Researcher: The target is the melibiose operon regulatory protein from Eubacteriales, possibly a single domain of it.
Target sequence: MSKSYFLRLFRRYMGTTPYNYLVNFRITQAKELLVLTDHSVSEIAQKVGFGDASNFSTRFAKATGQSPLQYRKSALKPVEGAR
Starting nanobody: EVQLVESGGGLVQAGESLRLSCAASGSTSSIAIMGWYRQPPGKQREGVAAITSDGLRAYAESVKGRFAISKANAKNTVYLQMNSLRPEDTAVYYCKVRNADTSYWGQGTQVTVSS

Predicted starting complex, target first:
Amino acid sequence: MSKSYFLRLFRRYMGTTPYNYLVNFRITQAKELLVLTDHSVSEIAQKVGFGDASNFSTRFAKATGQSPLQYRKSALKPVEGAR
Amino acid sequence: EVQLVESGGGLVQAGESLRLSCAASGSTSSIAIMGWYRQPPGKQREGVAAITSDGLRAYAESVKGRFAISKANAKNTVYLQMNSLRPEDTAVYYCKVRNADTSYWGQGTQVTVSS
């Protein structure tokens, strides 16, 4: 299968590029690890394939609107006005 | 203060299913994450599945497609449906609930899967 044909098929069926799909997959994996584990941001970056924590944090913030630590903490924030 | 009551563990054969439950009581309005961790014999405790108050369901890679987490909000109860069990799933399973700064752990329930 030629690279060009593969890219056309991928975009047609997936609605995005393989690169963007991979980045989104890695971000989804990072969210799971941030919730399930106490791994450091650096450890998570390596586990999901981002190479370093700075690049991971930048990409994570672009995708989610929050830093990895903010995401981990905001999932735990109490709701104001408990009944 | 949050109190946790776990149930559903036991001894089963490989390929069978179990359903764990964990009921939270006390000051539960601030709980954002409920989940399950396990400690296999001679190994460190590891995360299995978690559910957040906004509906994110996270799973360890080793259990995806076999385990399903769910939550009954009216009962403050989290469930773990464990299908297609394997001997390597043998562990003490702990319920964990988290608010912003505090985690609460259950007593643990033994799950043993024989081949």
Structures and binding changes alike are computed: each variant is judged by how a structure prediction model scores its interface, and nothing here is measured. The first variant carries two mutations in CDR2, A50W and L56M. How does it fare?

Modeller: Together they are predicted to weaken binding. The starting nanobody has no trustworthy placement on the target, and neither does this variant, so no contacts can explain the loss. Both mutations are dropped, and the start remains the current lead. Numbering, by the way, simply runs along each chain.

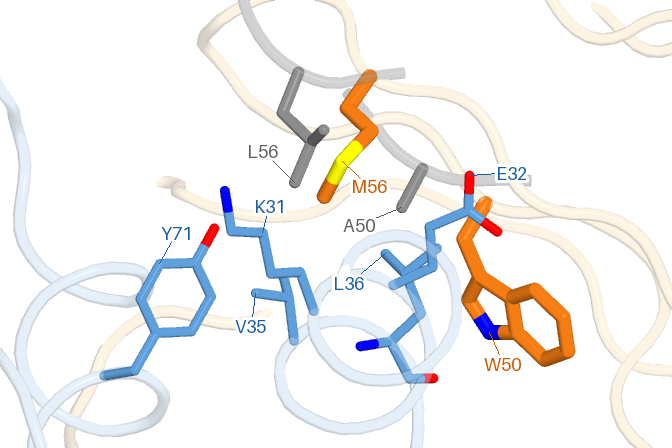
Close-up of A50W and L56M, old side chains in gray and new ones in orange, with target residues including E32, V35 and L36 in blue. These views use one predicted model apiece and draw its polar contacts as dashes; the text counts only contacts that most of the models share.

Researcher: The next variant pairs A32V in CDR1 with A58L in CDR2. What happens?

Modeller: This pair is predicted to be harmful too. Both mutations enlarge a small alanine, but without a reliable pose before or after, the contacts can't say whether size is the problem, or which mutation matters more. The start stays in place.

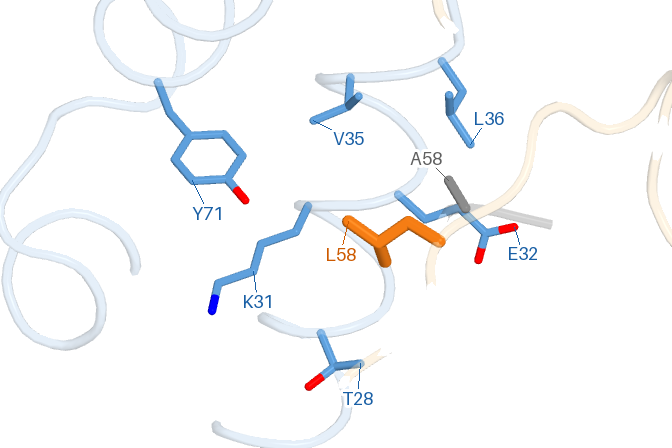
Close-up of A58L, with target residues including E32, V35 and L36.

Researcher: Now a single mutation in CDR3, T102S. It removes just one methyl group. Does that register?

Modeller: It does: T102S brings a large predicted gain and becomes the current lead. Yet S102 itself has no lasting contact with the target, so the contacts don't explain the result. Any benefit is presumably indirect, perhaps through the loop around it. S102 is carried forward.

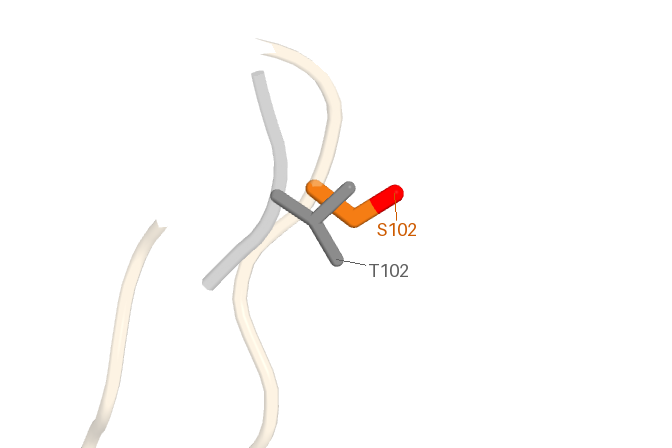
Close-up of T102S, where no target residue is close enough to be drawn.

Researcher: With S102 in place, the next variant puts in two tryptophans, D54W in CDR2 and A100W in CDR3. What is the prediction?

Modeller: A large loss. In the current lead, D54 grazes the target's V79, in a loop, while A100 forms a backbone-to-backbone hydrogen bond with L76, at a helix. With both tryptophans present, no dependable pose remains. Two such bulky side chains may simply be too large for the sites, though the pair can't show which one does the damage. Neither is kept.

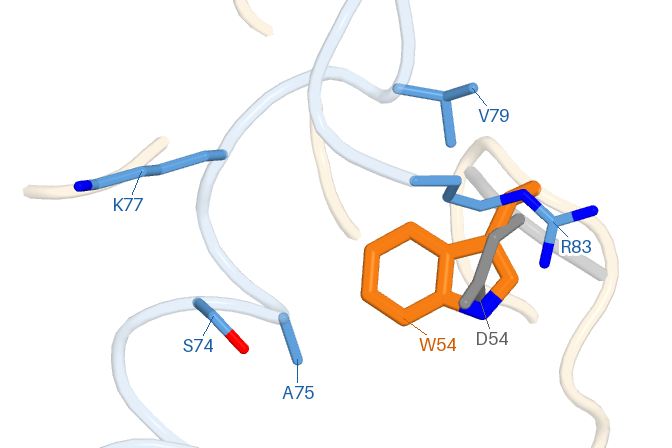
Close-up of D54W, the variant laid onto the earlier design's pose, with target residues including A75, K77 and V79.

Researcher: Next is L56D alone, in CDR2. How does an acid do there?

Modeller: Badly: it is predicted to weaken binding sharply. L56 rests against V35 on a target helix, a contact between two nonpolar side chains. D56 leaves the complex without a reliable pose. The likely reason is that a charged aspartate is a poor partner for valine. L56 stays.

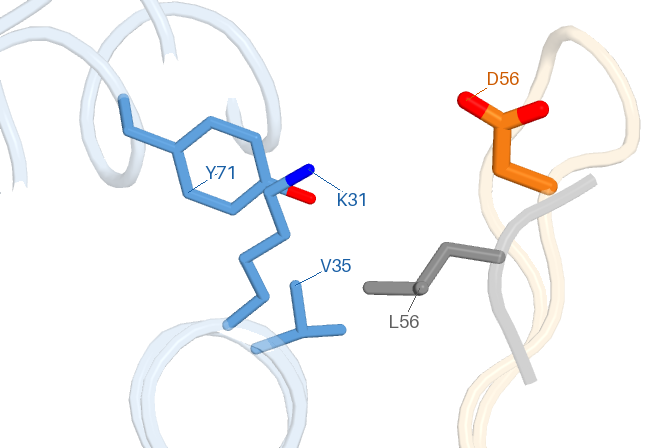
Close-up of L56D, with target residues K31, V35 and Y71.

Researcher: The following variant changes the same loop twice, S53D and L56G. What becomes of it?

Modeller: Another large predicted loss. S53's side chain hydrogen-bonds to the backbone of V79 and also lies against that residue, while L56 covers V35. Neither contact can be traced in the variant, which has no clear pose. Glycine has no side chain with which to cover V35, so that may be part of the trouble, but the effect of S53D can't be separated from it. The current lead is unchanged.

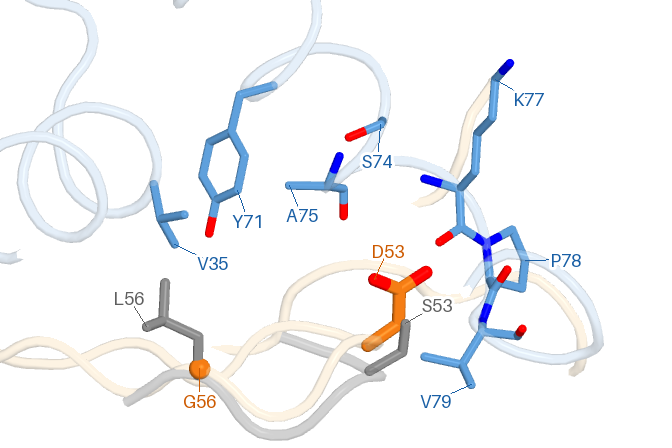
Close-up of S53D and L56G, the variant laid onto the earlier design's pose, with target residues including V35, P78 and V79.

Researcher: Back to CDR1, with A32G. Is losing the methyl group helpful, harmless or harmful?

Modeller: Helpful: A32G is predicted to strengthen binding and joins S102 in the current lead. That is not because it adds contact. A32 sits against L76, K77 and P78, whereas G32 only skims them and A75, and L56 also loses its hold on V35. The gain may come from the room that a smaller residue leaves at this spot.

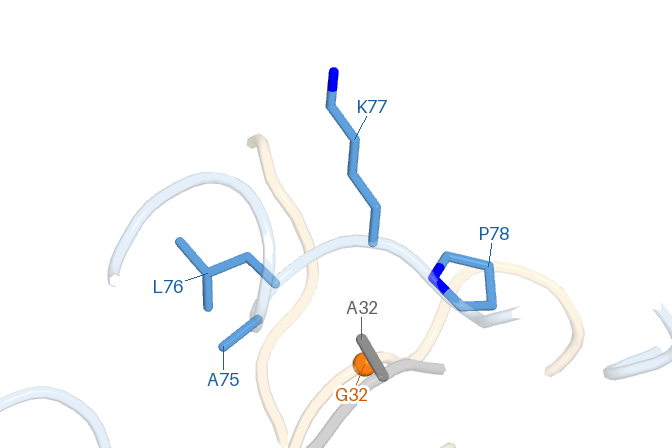
Close-up of A32G, with target residues A75, L76, K77 and P78.

Researcher: Next come S30D in CDR1 and R98H in CDR3, together. What do they do?

Modeller: They are predicted to weaken binding by a wide margin. S30 lightly touches L76 and P78, and R98 lies along L76. After the change no pose can be trusted. Histidine is shorter than arginine and usually carries less positive charge, which may matter, but S30D changes at the same time, so the blame can't be assigned. Both original residues stay.

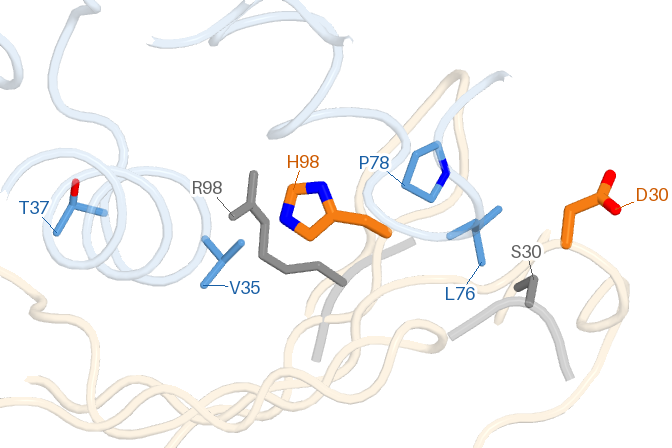
Close-up of S30D and R98H, with target residues V35, T37, L76 and P78.

Researcher: The next variant is D54G, a single mutation in CDR2. What does the prediction say?

Modeller: It gives a large loss. D54 rests on V79, and glycine has no side chain to do so. Still, that is one modest contact, and the variant has no convincing pose, so the contacts account for only part of the drop. The current lead keeps D54.

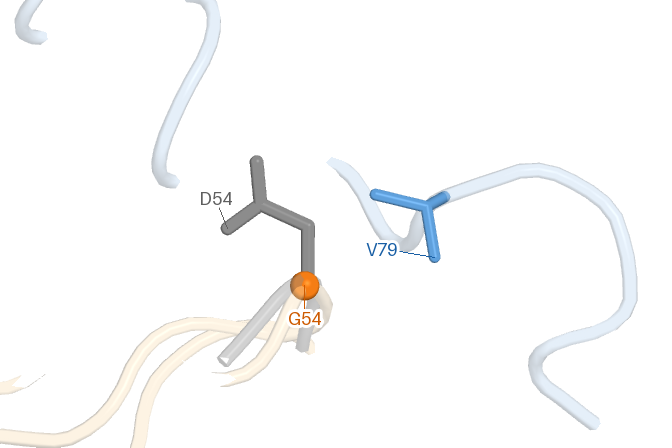
Close-up of D54G, the variant laid onto the earlier design's pose, with target residue V79.

Researcher: Now two mutations in CDR3, A100E and S103R, one adding a negative charge and the other a positive one. What follows?

Modeller: Binding is predicted to strengthen, and both mutations enter the current lead. A100 only brushed L76, while E100 lies against K73 and K77. S103 had no stable partner, while R103 forms a salt bridge with D38. Nearby, K96 gains a salt bridge with D38, and R98's side chain gains hydrogen bonds to the backbones of V35 and T37. T52 loses its contact with V35. Opposite charges now face each other at both positions, a plausible reason for the gain, though the two shares can't be separated.

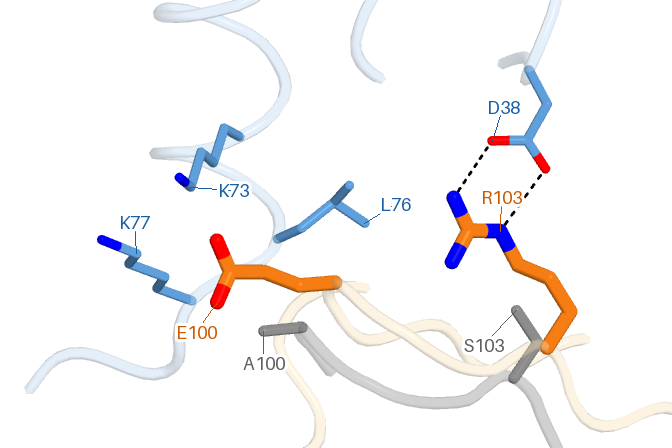
Close-up of A100E and S103R, with target residues D38, K73, L76 and K77.

Researcher: D54G returns, this time on the lead that carries E100 and R103. Is it still harmful?

Modeller: No, here it is predicted to be harmless, with binding about the same. The contact with V79 thins out much as one would expect without a side chain. What differs from the earlier test is the background, so the added CDR3 contacts may compensate for the loss. With no gain to bank, D54 remains.

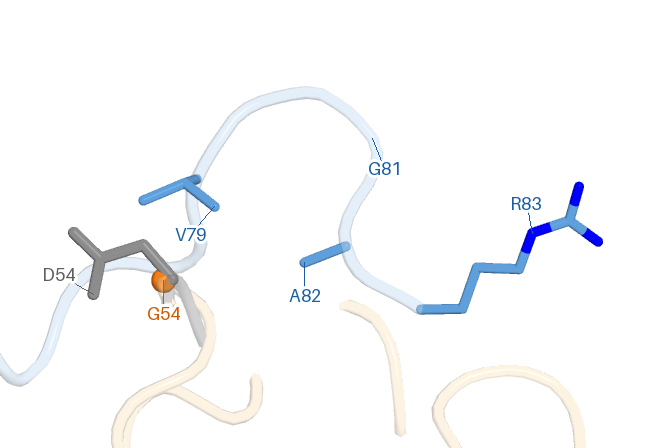
Close-up of D54G, with target residues V79, G81, A82 and R83.

Researcher: And D54G combined with L56I?

Modeller: The pair makes no real difference to predicted binding. G54 lightly touches V79 and A82. L56, which only skimmed V35 and Y71 in the current lead, gives way to an I56 with no lasting contact, while T52 moves onto V35. One nonpolar contact with V35 seems to stand in for another. Neither mutation is kept.

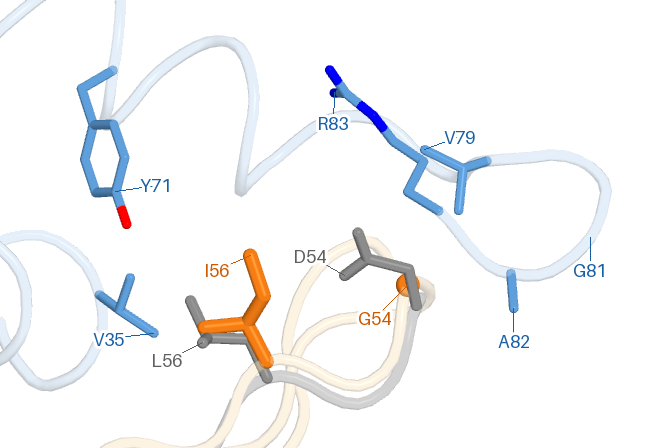
Close-up of D54G and L56I, with target residues including V35, Y71, V79 and A82.

Researcher: S53 comes up alone next, as S53K. How does that turn out?

Modeller: S53K is predicted to weaken binding. The side-chain hydrogen bond from S53 to the backbone of V79 disappears, and K53 lies against P78 instead. D54 also comes away from V79, and Y59 loses its backbone hydrogen bond to E32. T52 and L56 both gain contact with V35, but evidently not enough to compensate. The long lysine probably can't take up serine's compact position. S53 stays.

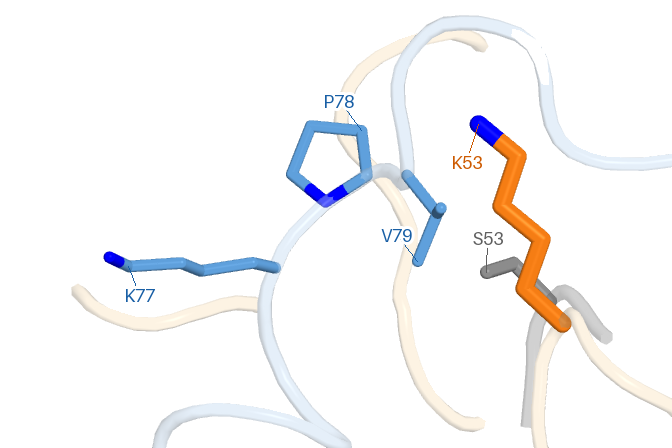
Close-up of S53K, with target residues K77, P78 and V79.

Researcher: The next variant has I33L in CDR1 and D54I in CDR2. What is the outcome?

Modeller: A large predicted loss. I33 sits against V35, A75 and L76, and L33 keeps only V35 and L76. I54 still covers V79. Further away, A50 leaves L36, K96 loses its salt bridge with D38, and R98 loses its hydrogen bond to the backbone of V35. New contacts from T52 to A75 and from S53 to K77 and V79 don't make up for this. Leucine's different shape may fit less well, but D54I could share the blame. The current lead stands.

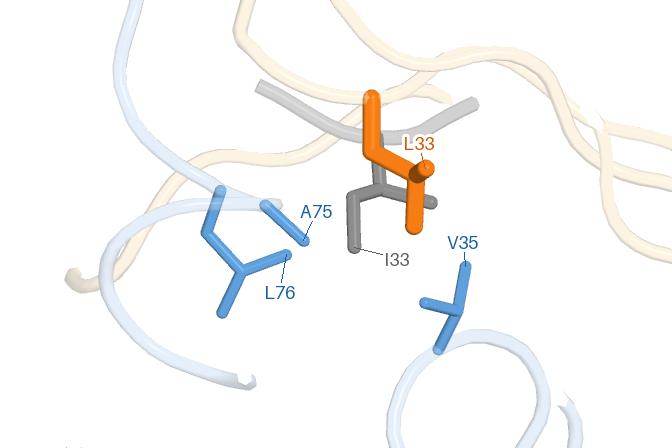
Close-up of I33L, with target residues V35, A75 and L76.

Researcher: L56I now appears without a partner. Does it matter?

Modeller: Hardly: the prediction is level with the current lead. I56 has no steady contact, whereas L56 had slight ones with V35 and Y71, and T52 again picks up V35. Since both side chains are nonpolar and similar in size, a neutral result is unsurprising. L56 is retained.

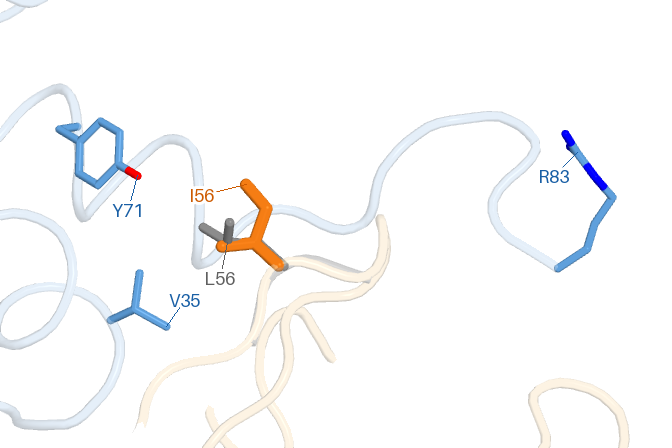
Close-up of L56I, with target residues V35, Y71 and R83.

Researcher: What about A58K in CDR2? The target's E32 is nearby.

Modeller: A58K is nonetheless predicted to be very harmful. A58 nestles against E32, V35 and L36, and no firm pose survives the mutation. Lysine's charge could suit E32, but its length is probably too much for a place where alanine fits closely. The current lead keeps A58.

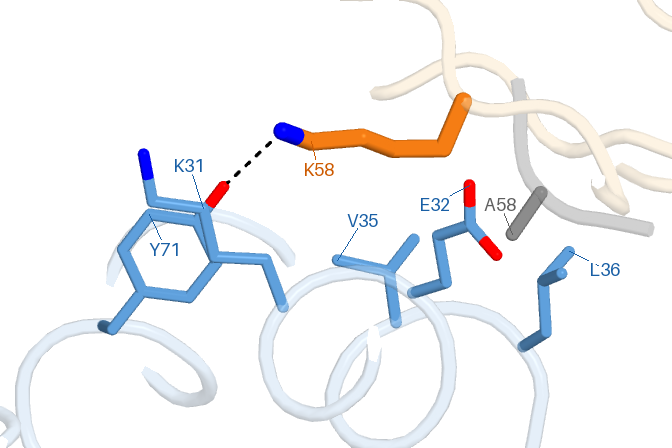
Close-up of A58K, with target residues including E32, V35 and L36.

Researcher: I33 is changed alone this time, to phenylalanine: I33F. What does that give?

Modeller: Binding is predicted to weaken sharply, and the whole pose shifts. F33 still meets V35 and L76 but not A75. Y37 loses its side-chain hydrogen bond to the backbone of L36, A50 loses contact with L36, and S53 exchanges the backbone of V79 for that of A75. T52 gains V35 and A75. The larger aromatic ring probably doesn't fit where isoleucine did. I33 remains.

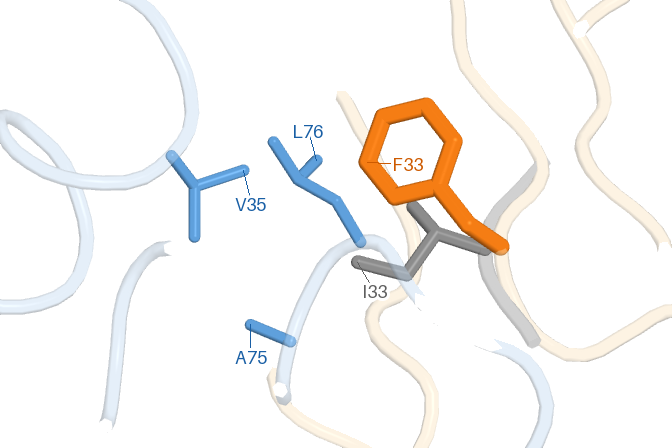
Close-up of I33F, the old binder laid onto the new pose, with target residues V35, A75 and L76.

Researcher: G32A puts the original alanine back in CDR1. Does the current lead tolerate it?

Modeller: Not according to the prediction, which shows a large loss. A32 makes fuller contact with L76, K77 and P78 than G32 does, yet E100 lets go of K77. Even one extra methyl group may crowd this spot and disturb the charged contact. G32 is kept.

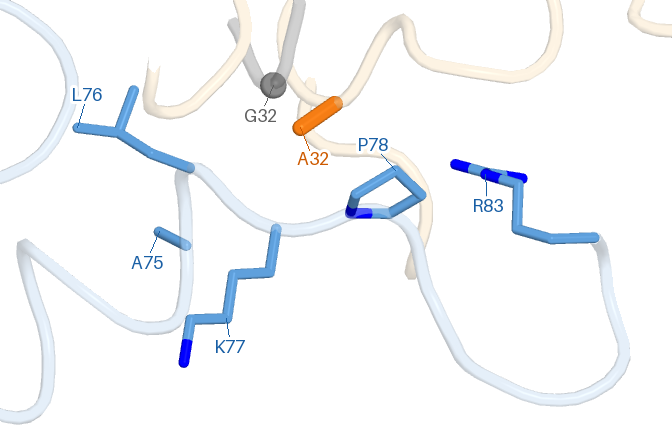
Close-up of G32A, with target residues including L76, K77 and P78.

Researcher: Then I31L in CDR1 with R57I in CDR2. What is predicted?

Modeller: A loss, though not among the largest. L31 touches P78 as lightly as I31 did. R57 had a faint contact with E32 that I57 lacks, and Y59's backbone hydrogen bond to E32 goes as well, while S53 finds the backbone of K77. Removing a positive charge near a glutamate may hurt, but the pairing leaves that unproven. Neither mutation is adopted.

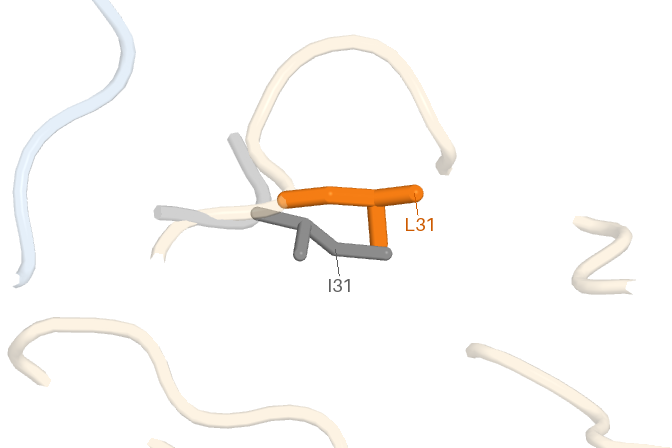
Close-up of I31L, where no target residue is close enough to be drawn.

Researcher: Which design is the overall best, then?

Modeller: The one carrying T102S, A32G, A100E and S103R. It is predicted to bind far better than the start, through an interface modelled with moderate confidence.
Final design: EVQLVESGGGLVQAGESLRLSCAASGSTSSIGIMGWYRQPPGKQREGVAAITSDGLRAYAESVKGRFAISKANAKNTVYLQMNSLRPEDTAVYYCKVRNEDSRYWGQGTQVTVSS

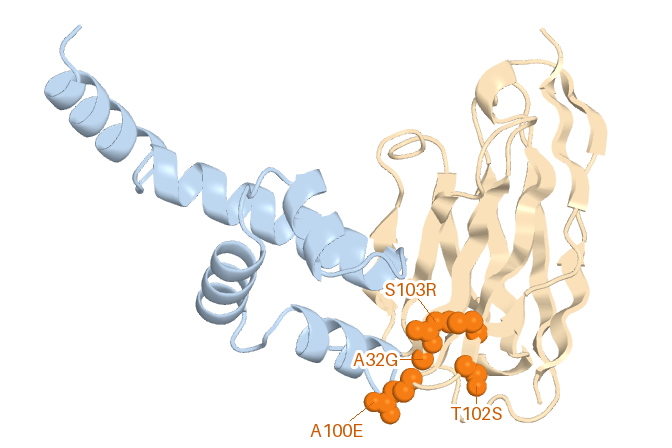
The whole final complex, with the target in pale blue, the binder in pale orange and the side chains that differ from the start as orange spheres.

Researcher: What does this target want from a binder?

Modeller: The predictions favor a compact nonpolar center with charged contacts around it. At the center, I33 meets V35, A75 and L76, and A50 and A58 sit close to L36. Isoleucine is favored at 33: phenylalanine alone costs a lot, and leucine fails in a pair. Position 58 favors alanine, since lysine alone is very harmful and leucine does poorly in a pair. Tryptophan at 50 was seen only alongside L56M, so that warning is weaker. At 32, glycine is preferred over alanine in both backgrounds compared.

Around the center, charge should be matched. D38 attracts K96, R98 and R103, while K73 and K77 suit E100. The gain from E100 and R103 is known only for the two together. E32 is held by K64 and by Y59's backbone, but the binder's own E61 lies close to it with the same charge, a possible weakness that remains untested.

In CDR2, a small polar S53 suits the backbone of V79, and lysine there is harmful. Position 56 accepts leucine or isoleucine, but aspartate is heavily penalized in an earlier background. D54 depends on context: glycine is harmful before E100 and R103 arrive and harmless afterwards. S102 is clearly favored over threonine, for reasons the contacts don't reveal.

So the things to avoid are bulk at 32, 33 and 58, an acid at 56, and the loss of positive charge facing D38, although that last point is inferred from the contacts rather than isolated by any variant.